The binder covers a patch of exposed leucines, neighbouring loops and scattered lysines on its target, a flavodoxin-like fold domain-containing protein from Gammaproteobacteria.

Target sequence: MRNVLILNGNPKQQSLCHTISNTYQSGLTPVHNIRRLDLESMAFDPDLSGGYDSSKTLEPSLLEFQKMLLWADHITIVSPIWWGGIPAKLKGLMDRSLLPGFAFKYESGNPNVIPLLEGKTSQLILTMDAPEEYAQVQADPVLAQLNQFTLQFCGIECLEPVFLCSASFVDNDKIVDWQANVRELASRMV

The starting design is an 84-residue helical minibinder: SYILSEEEIKELQSYFEKYGFSPEAQQVLLLMLVLLPDDEEGIERTIEILKSGDKDALKDFYKEAAEDPDFPENAEDFKDILGF

All structures and binding outcomes here are computed rather than measured. Each round mutates the best design so far and is judged against it.

Binder Glu6 rests on target Pro60, while Gln13 grazes target Lys56, Thr57 and Leu58. Is the E6Q, Q13R variant a poorer binder than the starting design?

Prediction: Yes, far poorer. It has no reliable placement on the target, and neither mutation can be blamed alone.

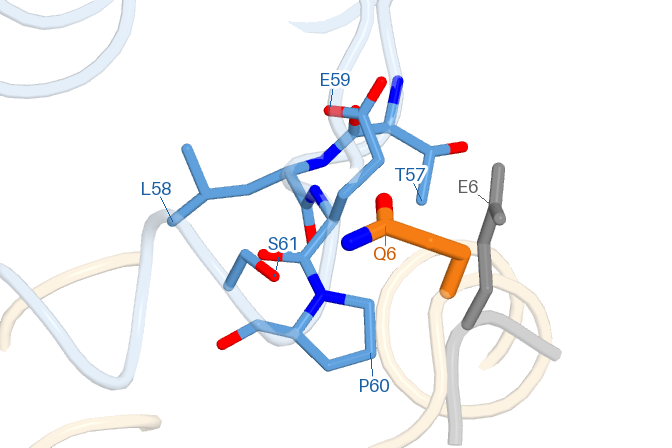
E6Q overlaid on the earlier pose near target Pro60, with the old side chain gray, the new one orange and target residues blue. Here and below, any dashes link polar atoms that lie close in one sampled model; the discussion ignores those that don't recur across predictions.

Binder Leu30, in helix 2, brushes target Leu58 and Leu63. Does L30V weaken or strengthen the grip?

Prediction: It weakens it, leaving the docking uncertain. Valine may be too short to reach these leucines, and it favors helices less.

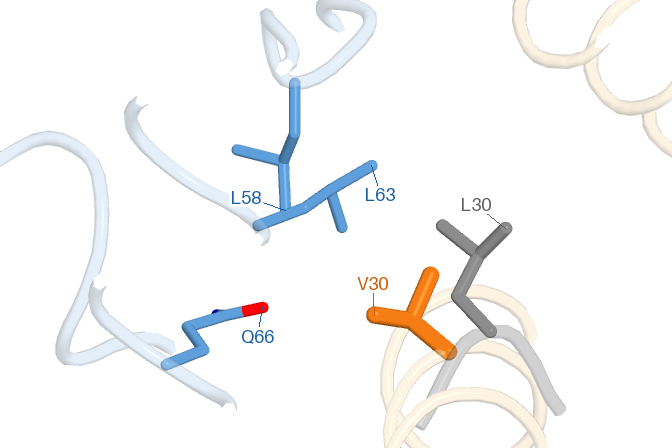
L30V beside target Leu58, Leu63 and Gln66.

Binder Gln27 hydrogen-bonds to target Gln66 and lies against target Gly101 and Phe102; Gln13 skims the loop around target Thr57. If we make Q13V and Q27L, do we lose affinity?

Prediction: Yes, affinity falls sharply. No dependable complex emerges, possibly because neither new side chain can hydrogen-bond.

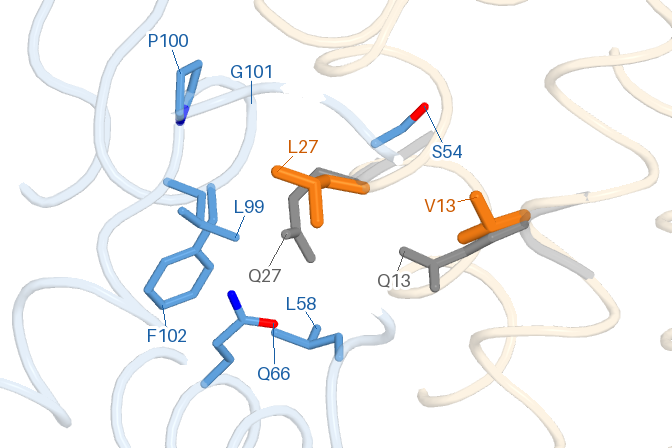
Q27L and Q13V overlaid on the earlier pose, near target Leu58, Gln66 and Phe102.

Binder Glu24 meets target Pro100 and Gly101 and hydrogen-bonds to the backbone of target Tyr106. Binder Ser5 and Gln13 make only glancing contact. True or false: S5A, Q13M and E24Y together change binding very little?

Prediction: False; binding deteriorates greatly. Without a trustworthy structure, the cause stays open.

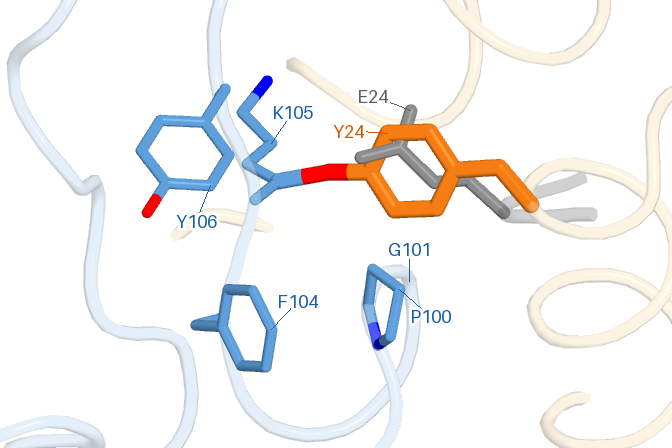
E24Y near target Pro100, Gly101 and Tyr106.

Binder Gln27 bonds to target Gln66, whereas Glu73, in a binder loop, has no lasting contact. In which direction do Q27N and E73L shift affinity?

Prediction: Upward; affinity likely rises, and both are kept. Asn27 retains the hydrogen bond and meets target Leu58, while Leu73 reaches target Leu70. The shorter amide, the new hydrophobic pairing or both may help.

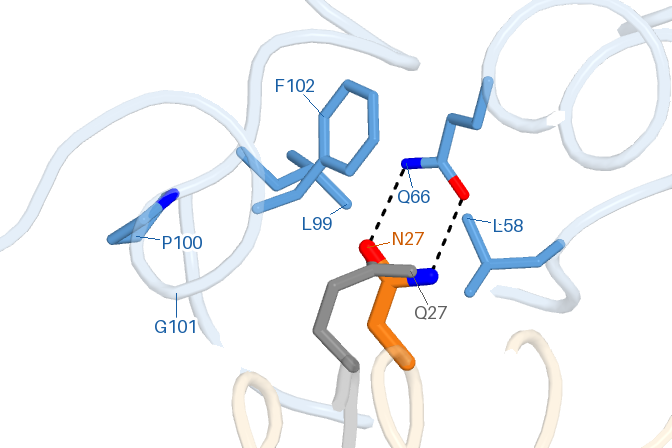
Q27N among target Leu58, Gln66 and Phe102.

Binder Ile9, in helix 1, nestles against target Leu58, Pro60 and Leu63. Is there any binding benefit from I9V?

Prediction: None; it is a liability. Valine only skims these residues, suggesting that isoleucine's extra carbon is needed to fill the gap.

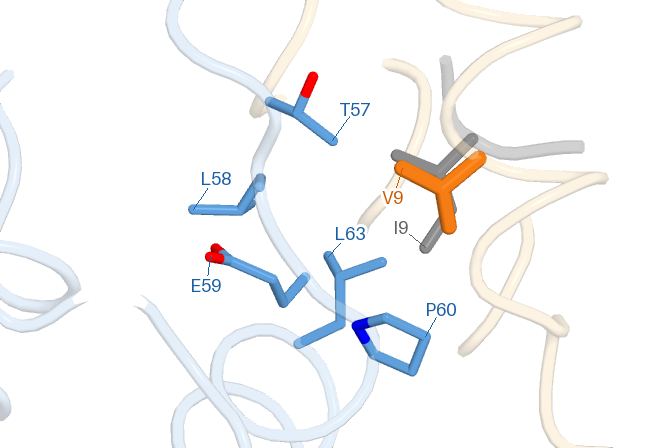
I9V facing target Leu58, Pro60 and Leu63.

Binder Glu6 touches target Pro60, and Leu30 now sits against target Leu58 and Leu63. Is the E6D, L30M variant a poorer binder than the best design so far?

Prediction: Yes, much poorer. Its placement is unresolved; either the shorter acid or the more flexible methionine might loosen the packing.

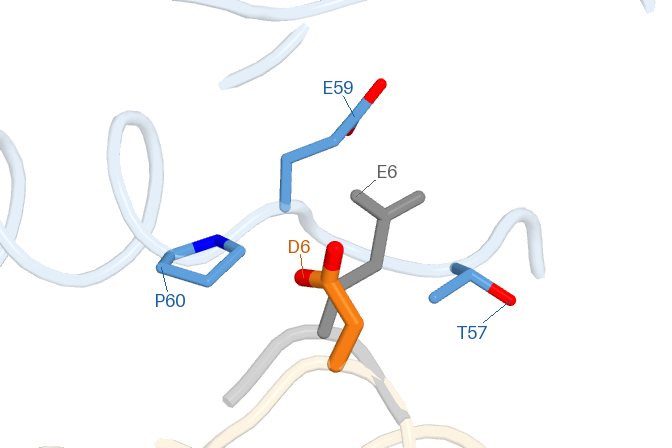
E6D near target Thr57, Glu59 and Pro60.

Binder Val28, in helix 2, just reaches target Gly101. Would you say V28I weakens or strengthens the grip?

Prediction: It strengthens it, and is carried forward. Ile28 only grazes target Gly101 and Phe102, while binder Gln13 gains a hydrogen bond to the backbone of target Lys56. The local contacts do not clearly explain the gain.

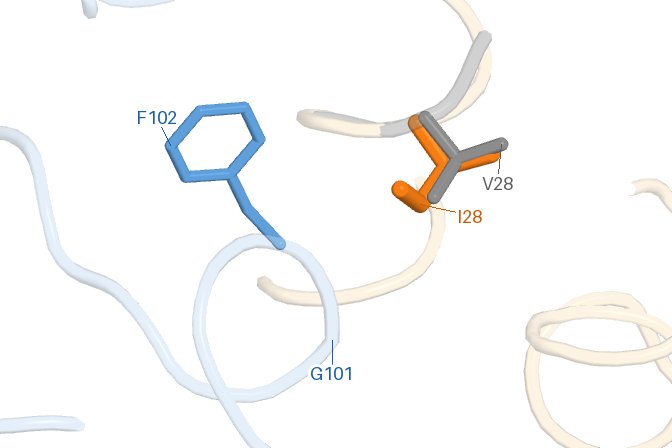
V28I beside target Gly101 and Phe102.

Binder Thr46, in helix 3, has no persistent target contact. If we make T46L, do we lose affinity?

Prediction: Yes, a great deal. Leu46 also stays off the target, yet binder Gln13 loses its bonds to the target backbone and Leu30 leaves target Leu58. The effect is presumably indirect, perhaps through shifted helices.

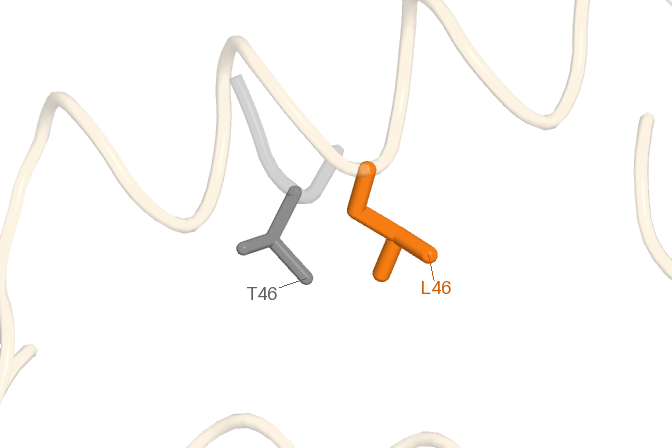
T46L, with no target residue close enough to draw.

Binder Glu24 rests on target Pro100. Asp77 makes a salt bridge and a backbone hydrogen bond with target Lys105 and touches target Leu116. True or false: E24N with D77W changes binding very little?

Prediction: False; binding deteriorates severely, with no convincing docking. Removing acidic side chains near a target lysine may contribute.

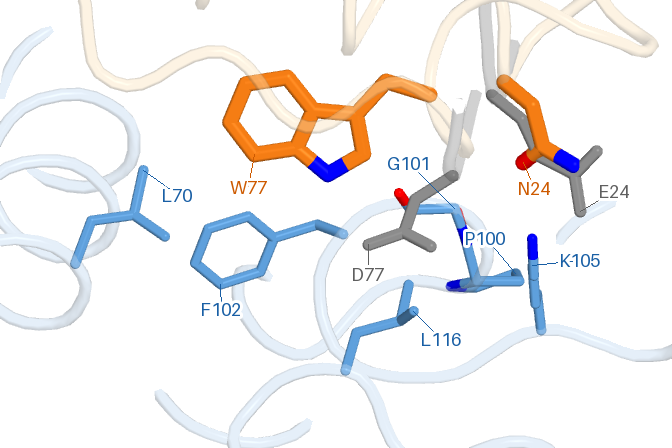
D77W and E24N overlaid on the earlier pose, near target Pro100, Lys105 and Leu116.

Binder Leu31 fits among target Leu63, Gln66 and Phe102, with Glu24 on target Pro100. Which way do E24D and L31M move affinity?

Prediction: Downward; affinity likely drops steeply. No reliable complex is found. Both mutations preserve chemical character, so reach or shape may matter at one or both sites.

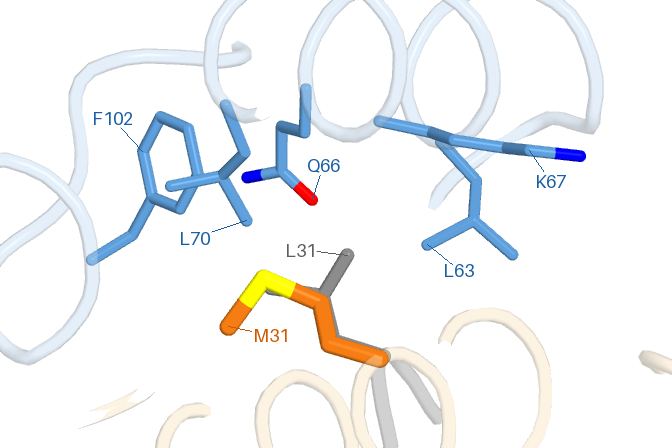
L31M among target Leu63, Gln66 and Phe102.

Binder Asn27 touches target Leu58 and bonds to target Gln66, while binder Lys63 and Asn74 lack stable target contacts. Is there any benefit from N27Q, K63N and N74S?

Prediction: None; they are a serious liability. Gln27 keeps those partners and adds target Leu99, but binder Gln13 loses its bonds to the target backbone. The longer amide may displace neighbouring contacts, though this round does not isolate it.

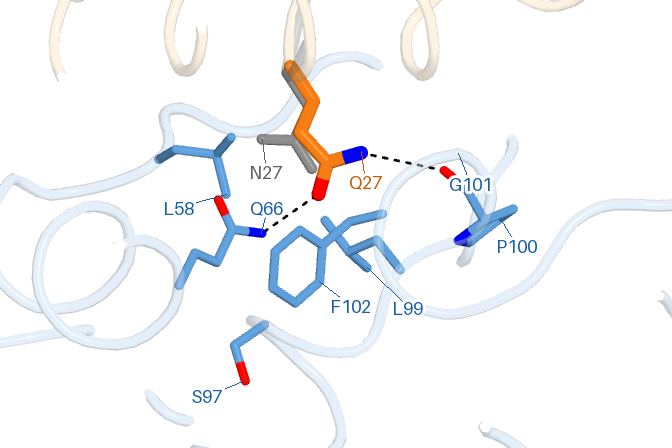
N27Q near target Leu58, Gln66 and Leu99.

Binder Val34, late in helix 2, lightly contacts target Lys67. Is the V34N variant a poorer binder?

Prediction: Yes, poorer. Asn34 hydrogen-bonds to the backbone of target Leu63, but binder Asn27 loses its bond to target Gln66, and Gln13 trades its backbone partners for target Thr57. The new bonds seem not to repay those lost.

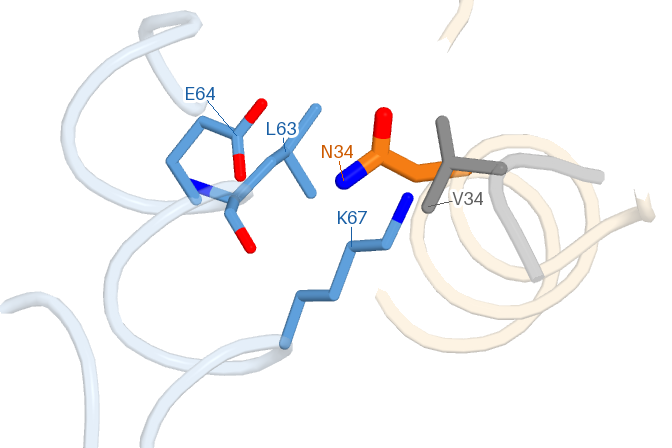
V34N beside target Leu63, Glu64 and Lys67.

Binder Glu24 lies on target Pro100 and Leu35 on target Lys67, while Glu76 brushes target Lys105. If we make E24R, L35R and E76Y, do we lose affinity?

Prediction: Yes, affinity falls heavily. The binding geometry is uncertain, but added positive charge plausibly suits this lysine-bearing surface poorly.

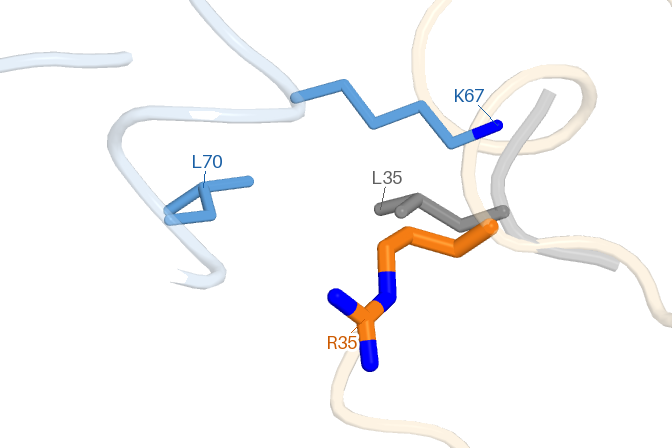
L35R overlaid on the earlier pose, near target Lys67 and Leu70.

Binder Asn27 contacts target Leu58 and Gln66. True or false: N27Q alone changes binding very little?

Prediction: False; binding deteriorates greatly. Gln27 bonds to the backbone of target Pro100 instead of target Gln66, and binder Gln13 and Gln26 lose hydrogen bonds to the target. Glutamine's partner differs between the two N27Q variants, but in both its extra length appears to disturb nearby contacts.

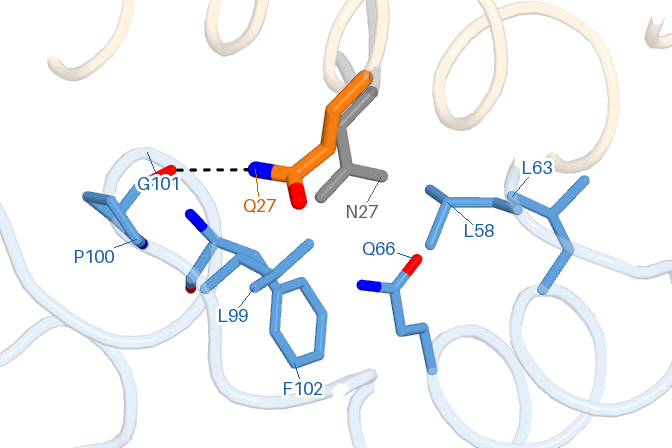
N27Q near target Leu58, Gln66 and Pro100.

Binder Pro37 in a loop, Ile43 in helix 3 and Phe78 in helix 5 all lack consistent target contacts. In which direction do P37E, I43K and F78R shift affinity?

Prediction: Upward; affinity likely rises, and all three stay. Arg78 hydrogen-bonds to the backbones of target Gly101 and Phe102 and leans on target Leu116, a role suited to a long hydrogen-bond donor. Glu37 and Lys43 make no firm contact, but binder Tyr2 settles around target Pro60, so the credit cannot be assigned.

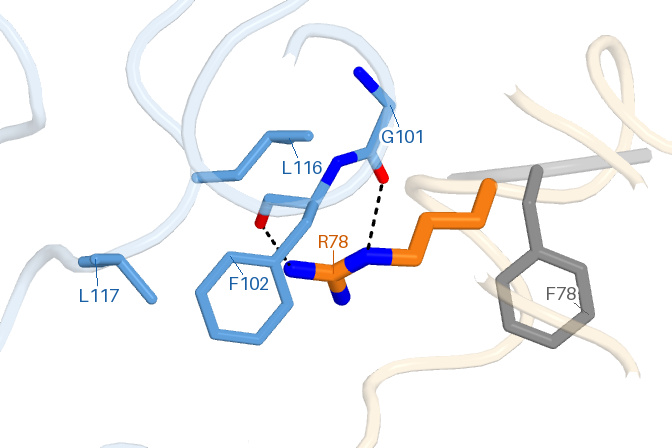
F78R near target Gly101, Phe102 and Leu116.

Binder Pro23, early in helix 2, touches target Ser54 and Ser55; binder Phe21 and Ala75 have no regular target partners. Is there any benefit from F21Y, P23Y and A75L?

Prediction: Yes, a benefit, and all are retained. Of these, only Tyr23 engages the target, spreading over its Tyr52, Ser54, Ser55, Lys56 and Leu58 and bonding to its Lys56 backbone. Covering this loop may explain the gain, although the other mutations could act indirectly.

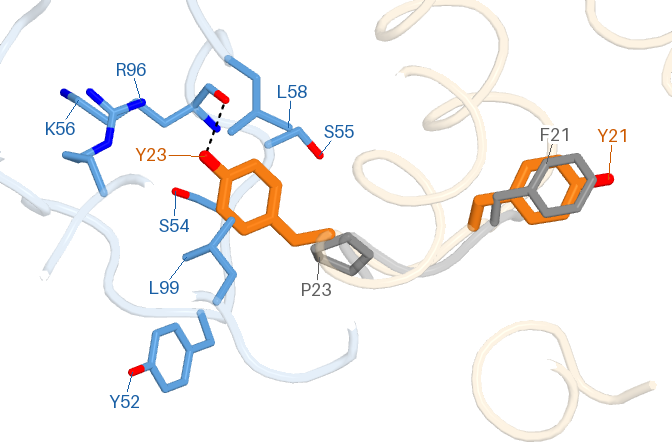
P23Y and F21Y near target Tyr52, Ser55, Lys56 and Leu58.

Binder Tyr23 covers that loop, Leu31 meets target Leu63, Gln66 and Phe102, and Glu37 now forms a salt bridge with target Lys67. Is the Y23F, L31A, E37N variant a poorer binder?

Prediction: Yes, poorer. Lacking the hydroxyl, Phe23 loses the backbone bond and lies against target Tyr52, Leu99 and Pro100. Ala31 keeps only target Phe102, and the salt bridge disappears. Any of these losses could contribute.

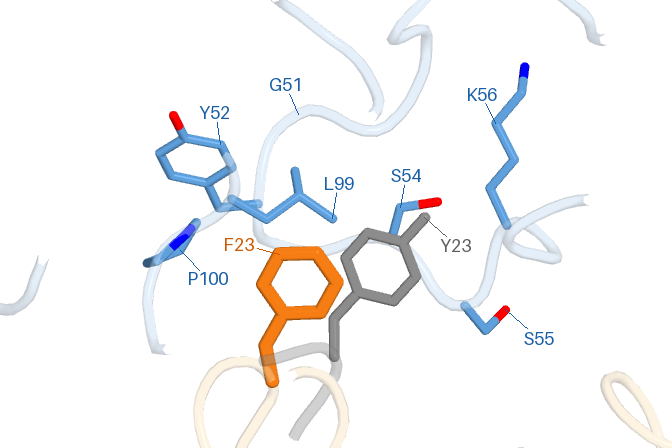
Y23F near target Tyr52, Lys56, Leu99 and Pro100.

The best design overall carries F21Y, P23Y, Q27N, V28I, P37E, I43K, E73L, A75L and F78R. It has a confidently modelled interface and is predicted to bind far better than the start.

Final sequence: SYILSEEEIKELQSYFEKYGYSYEAQNILLLMLVLLEDDEEGKERTIEILKSGDKDALKDFYKEAAEDPDFPLNLEDRKDILGF

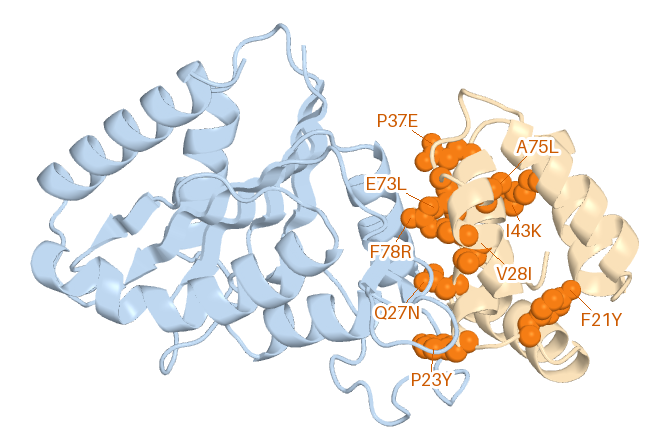
The final complex, with the target pale blue, the binder pale orange and side chains that differ from the start as orange spheres.

What, then, does this target want? The predictions favor a hydrophobic centre, with binder Ile9, Leu30, Leu31 and Val34 covering the patch formed by target Leu58, Leu63 and Phe102. Single mutations support isoleucine over valine at binder positions 9 and 28, leucine at 30, valine over asparagine at 34 and, strongly, the short amide of Asn27 facing target Gln66.

Around that centre, they favor side chains that hydrogen-bond to the target's loop backbones, namely binder Gln13, Tyr23 and Arg78, along with Leu73 against target Leu70 and acids near target Lys67 and Lys105. That evidence comes from contacts and combined mutations, so it is less certain.

The predictions disfavor shrinking the central hydrophobic residues, lengthening Asn27 and putting leucine in place of binder Thr46, even though it lies off the interface. Replacing binder Glu6 or Glu24 also looks risky, although both are changed only alongside other residues.